How do you grip a protein surface that mixes oily side chains with charged ones and exposed backbone? A binder has to cover the nonpolar patches while offering partners to the polar groups it takes away from water. That is the problem posed by this site on an ASCH domain-containing protein from Hyphomicrobiales, and the candidate is an 81-residue helical minibinder. Every structure and outcome here comes from computation, with no affinity measured.

Target: MTLPRLALSVRQPWAWAIIHAGKNIENRSWNRRYKSAHGAALDFRGRVCIHASKGMTRHEYAMAIDVFRSAGVVHLAPSPDRLLRGGIIGTVEIIDVVSQSHSPWFFGPKGLLLRDPQPVEFIPCRGELGYFEWHRDDDGVADPPAKWMLPPGARPETASEAADRQWALL

Starting binder: MVEEFEKEVEELMKIVKEDIKEAKDEIEEYDSPELAFYMLGALKLKFNKKLDNEGKYTEEEIEEMKKLIDELLEAVYEDIN

Predicted starting complex, target first:
């Protein structure tokens, strides 16, 4: 299977929800003049990789869990330490852009309507704004969990341990 | 235009502003427009869902409350960024 050349970066746990929990809309503040490396962003349609960005805060995770509960998918949500960040986690098709939706995932002002999510094995990759051409980070690993993400009593993962975990996932 | 409804709107907006203050402290700590967008968006979903589930307001009243919340969140996002 050949992966799409373009990617879109999404913060966790929202990226996970696109691939695994039926999140069918990604919200963007883009206006009609916003351009990515490949032209007007609101005009793009096609399959892209979903890149899970590195940032995720405790409060953001808690707020996302509330949204997942309202959407009926909270039972699927991984703990924070199991959410992979800093790379590609799947692909999805962008089929339309909407300014209104009854989807429980839509807050606007624009929604990228998504279809056919497919998980992929994690690929370390730097993120960029908008749609971007992604490149494997040959030396990269998934971003290690922050201290708040760890179960009580656990210690932060070292760079060596993160590399071992990434290797095991391949 | 009922005085009782206006008082309920004021109470709602107080709660919304308290949640915004909590989110804003974190948003300012990380200085991330993307974080701001997602957190304020999640607050919008939270309050819209609460209003849809309340049951004591008319559809017109719910629509008005949602509009006020959306305007406040948009203003907060613009102020942060």

The binder lays its second helix across the site, with its first helix reaching one edge. Each mutant is built from and compared with the reference, the best design so far, which is initially the starting binder.

Q: What happens with K44R and L45F, neighbors on the second helix?

A: The result is a large predicted loss. In the reference, both residues lie against the target's F107, with K44 hydrogen-bonding to its backbone and L45 also touching target V67. The mutant has no reliable docked structure, so crowding by the bigger side chains is only a guess.

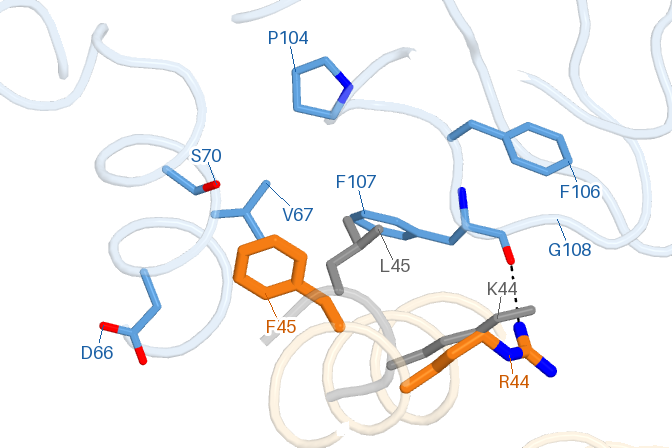
L45F and K44R near target V67 and F107, with old side chains gray, new ones orange and target residues blue, as in all close-ups. Each close-up shows one of several predicted models, with close polar atoms joined by dashes; the text follows the consensus of the predictions, so the two can differ.

Q: What about E26M, Y30F, M39R and L45Y?

A: This mutant underperforms badly in silico and cannot be placed with confidence. Methionine cannot reproduce the side-chain hydrogen bonding of binder E26 at the target's T57 and H59, and arginine puts a charge where M39 meets target M63. Either could hurt, as could the ring changes.

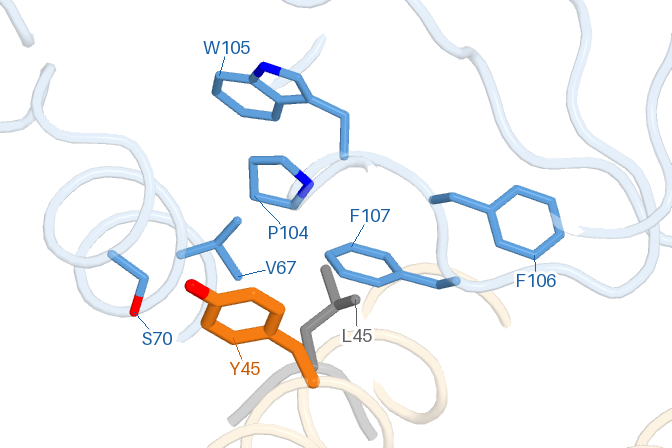
L45Y near target V67, W105, F106 and F107.

Q: How do A23S and F37H fare?

A: They bring a predicted loss. Binder F37 spans the target's N27, R28, S29, F107 and P109. The more polar histidine hydrogen-bonds to the backbone of target G108 but gives up P109, while S23 makes no lasting contact. The binder shifts and its K44 stops packing against F107, suggesting that a new hydrogen bond need not repay lost packing.

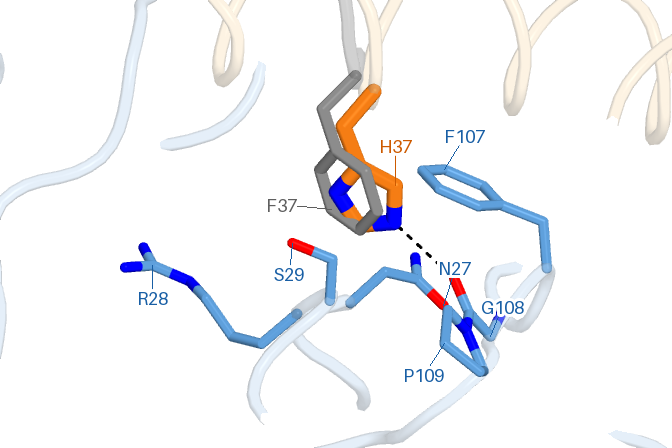
F37H among target N27, R28, S29, F107, G108 and P109.

Q: And A23L, Y30A, L35R and F37L together?

A: The mutant underperforms in silico. Replacing L35, R35 forms a salt bridge with target E60 but sits close to the likewise positive target R11. L23 gains packing on the target's H59 and M63 while binder M39 loses it. A30 lets go of target T57, and L37 misses target N27. Charge repulsion and lost packing may both contribute.

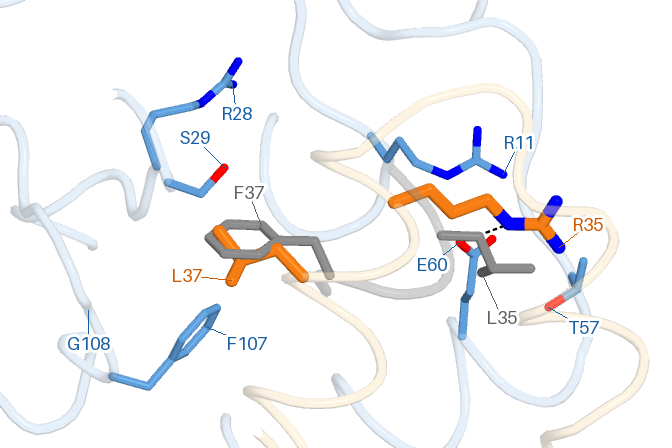
F37L and L35R near target R11, R28, E60 and F107.

Q: Where do A23V, E26L, F37K and K49E lead?

A: To a steep predicted loss, with no dependable bound arrangement. The edits remove binder E26's hydrogen-bonding side chain, trade the broad F37 ring for a charged chain and reverse the charge beside target S70. Their separate effects are unknown.

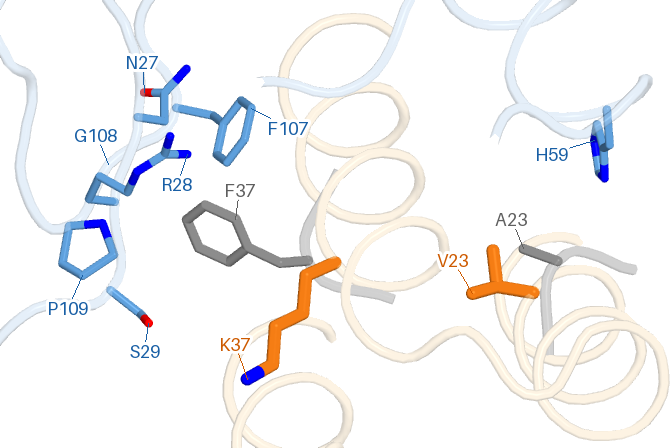
F37K and A23V, overlaid on the reference pose, near target R28, H59 and F107.

Q: What comes of E22D, G41N, K44Q and K49L?

A: The mutant heavily underperforms in silico, and its placement is uncertain. Binder E22 only grazes target H59, and G41 only grazes target F107. Asparagine may need room that glycine leaves free, but the lysines touching the target's F107 and S70 are replaced too.

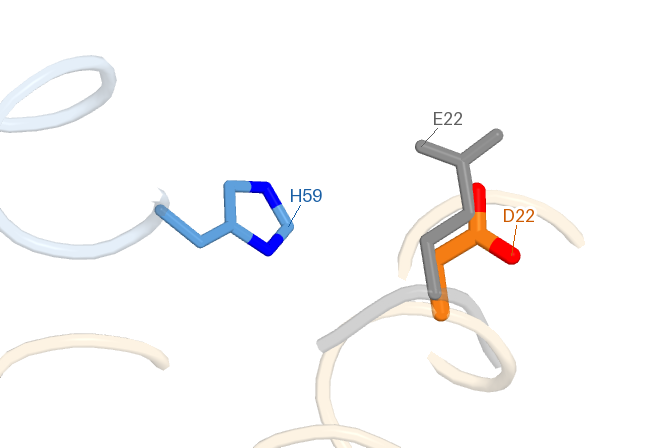
E22D, overlaid on the reference pose, beside target H59.

Q: How does the binder respond to E26S, S32R, Y38K and L45N?

A: With a large predicted loss and no trustworthy pose. Binder Y38 normally rests on the target's R11, W14 and E26 and hydrogen-bonds to its E26 and R28. K38 and R32 would both bring positive charge toward R11, while N45 would make a nonpolar contact polar. These are plausible but unproven causes.

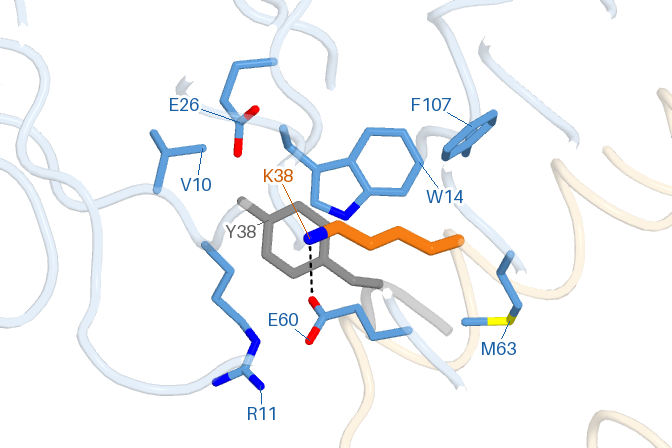
Y38K near target R11, W14 and E26.

Q: What do L35A and L43V do?

A: They underperform in silico. V43 keeps the contact with target M63, but A35 scarcely reaches the target's R11, T57 and E60, which leucine packs against. That lost packing seems the likelier cause, even though binder Y38 picks up target F107.

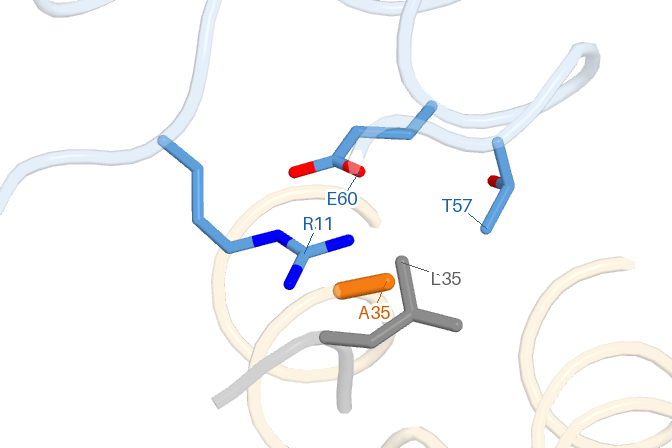
L35A beside target R11, T57 and E60.

Q: What is the effect of A23M, A42P, L43V and L45W?

A: The predicted loss is large. W45 extends leucine's reach to the target's D66 and S70, P42 adds F107, M23 meets T57 and E60, and V43 stays on M63. Yet the binder shifts, and its E26 loses its hydrogen bond to T57 and its packing on T57 and H59. Proline tends to distort helices, so it may share responsibility with the bulky tryptophan.

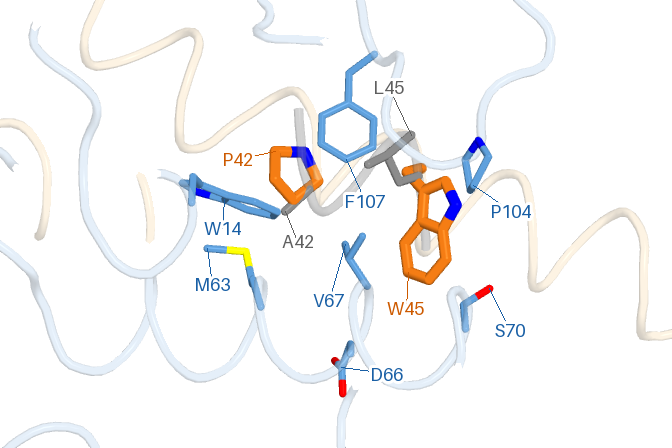
L45W and A42P near target W14, M63, V67 and F107.

Q: What about E26D, Y30I, L35K and G41S?

A: The mutant underperforms by a wide margin in silico, leaving no credible complex to inspect. The first two edits reshape the contact with target T57, K35 would put a positive charge by target R11, and S41 adds bulk near target F107. None can be singled out.

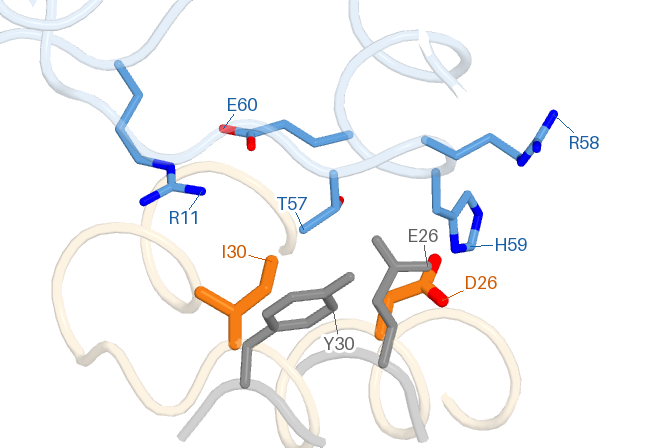
E26D and Y30I, overlaid on the reference pose, near target T57 and H59.

Q: How does E26D fare alongside Y38Q?

A: The pair outperforms in silico and becomes the reference. The shorter D26 still packs on the target's T57 and H59 and hydrogen-bonds to both. Q38 keeps only target W14 from tyrosine's contacts, while binder K46 gains a salt bridge to target D66. The binder may seat better with smaller side chains, though neither edit earns the credit alone. Evidently D26 can work in different company.

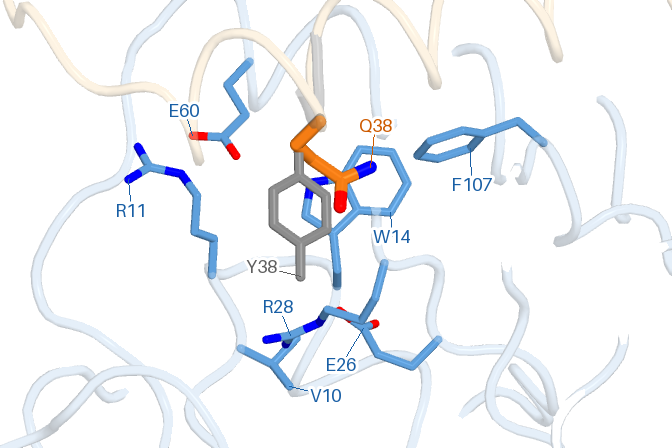
Y38Q near target R11, W14, E26 and R28.

Q: What follows from D26N, L35I, Q38T and K44V?

A: A large predicted loss, with the docking unresolved. N26 removes the negative charge beside the target's T57 and H59. The other edits put beta-branched residues, which suit helices less well, into the second helix where it meets target R11, W14 and F107. Either change could matter.

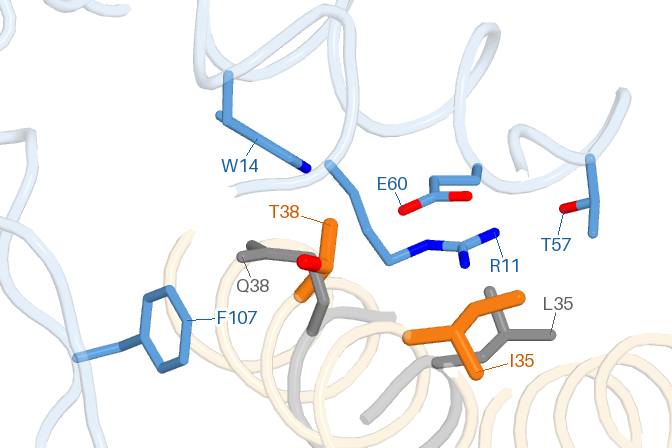
L35I and Q38T near target R11, W14, T57 and E60.

Q: What happens with E22I, D25E, S32D and K49N?

A: A predicted gain makes this mutant the reference. In the loop between the helices, D32 turns a glancing contact with target R11 into a salt bridge. N49 keeps lysine's packing on target S70, adds P104, and hydrogen-bonds to S70 and the P104 backbone. I22 now packs against target H59, which E25 just brushes. Better matching at the edges plausibly helps, but no edit is isolated.

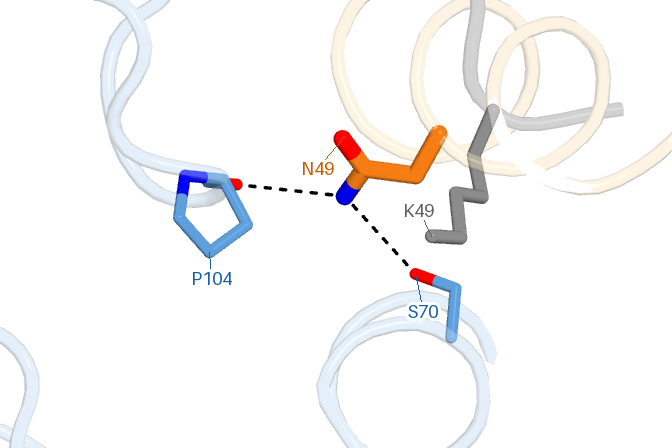
K49N beside target S70 and P104.

Q: What do A23V and L43I change?

A: The prediction is essentially level, so the reference stays. Both positions touch target M63 before and after, suggesting that this patch accepts modest changes in nonpolar shape.

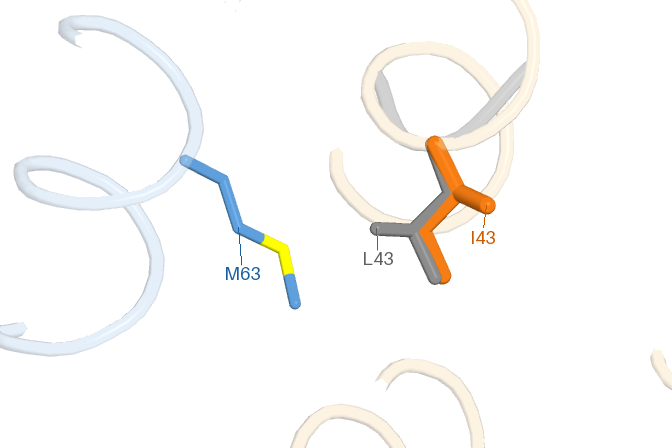
L43I beside target M63.

Q: How about E25L, Q38E, K46R and N49R?

A: This mutant sharply underperforms in silico. E38 loses the packing on target W14 and approaches target E26, where like charges probably repel. R49 hydrogen-bonds to the backbone of target S70 but drops asparagine's bond to P104. R46 preserves the salt bridge to target D66, and L25 has no stable contact.

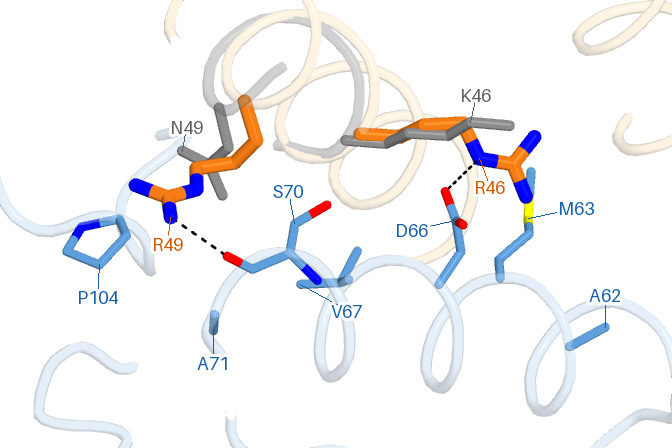
N49R and K46R near target D66, S70 and P104.

Q: What is the outcome of F37T and N53L?

A: It is a predicted loss. Of the surface that phenylalanine covers, the small T37 retains only target F107. Position 53 merely skims target S70 either way, so losing the ring is the likelier explanation.

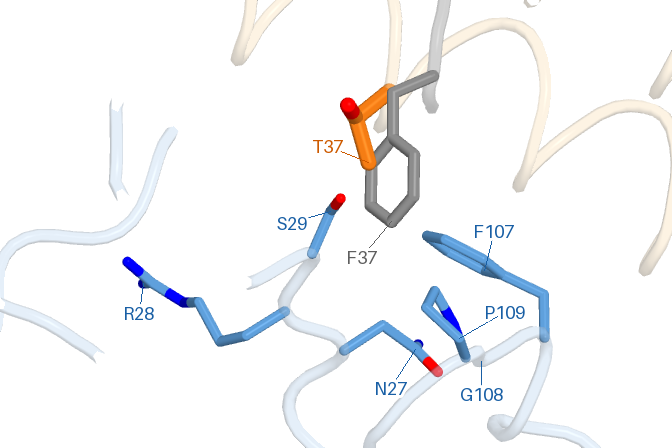
F37T near target N27, R28, S29, F107 and P109.

The best design carries E22I, D25E, E26D, S32D, Y38Q and K49N. It far outperforms the starting binder in silico, with a confidently predicted interface.

Final binder: MVEEFEKEVEELMKIVKEDIKIAKEDIEEYDDPELAFQMLGALKLKFNNKLDNEGKYTEEEIEEMKKLIDELLEAVYEDIN

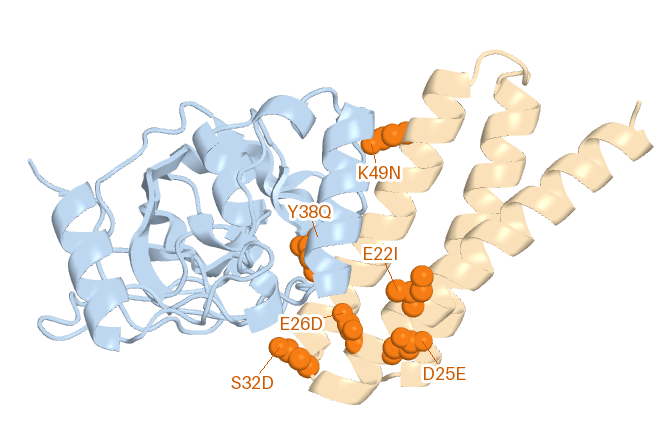
The final complex, with the target pale blue, the binder pale orange and side chains that differ from the start as orange spheres.

So what does this target want? With the caveat that edits always came in groups, the predictions favor a nonpolar center: binder F37 across the target's N27 to S29, F107 and P109, L35 between R11, T57 and E60, and L45 against V67 and W105 to F107. Binder A23, M39 and L43 cover target M63, with some latitude at 23 and 43. Small A42 and neutral Q38 meet target W14, while I22 and Y30 rest on target H59 and T57, respectively.

Around that center, they favor matched polar partners: binder D26 for target T57 and H59, D32 for R11, K44 for the F107 backbone, K46 for D66, and N49 for S70 and P104. They lean against positive charge near target R11, an acid near target E26, shrinking binder L35 or F37, big rings at 45, and proline in the second helix.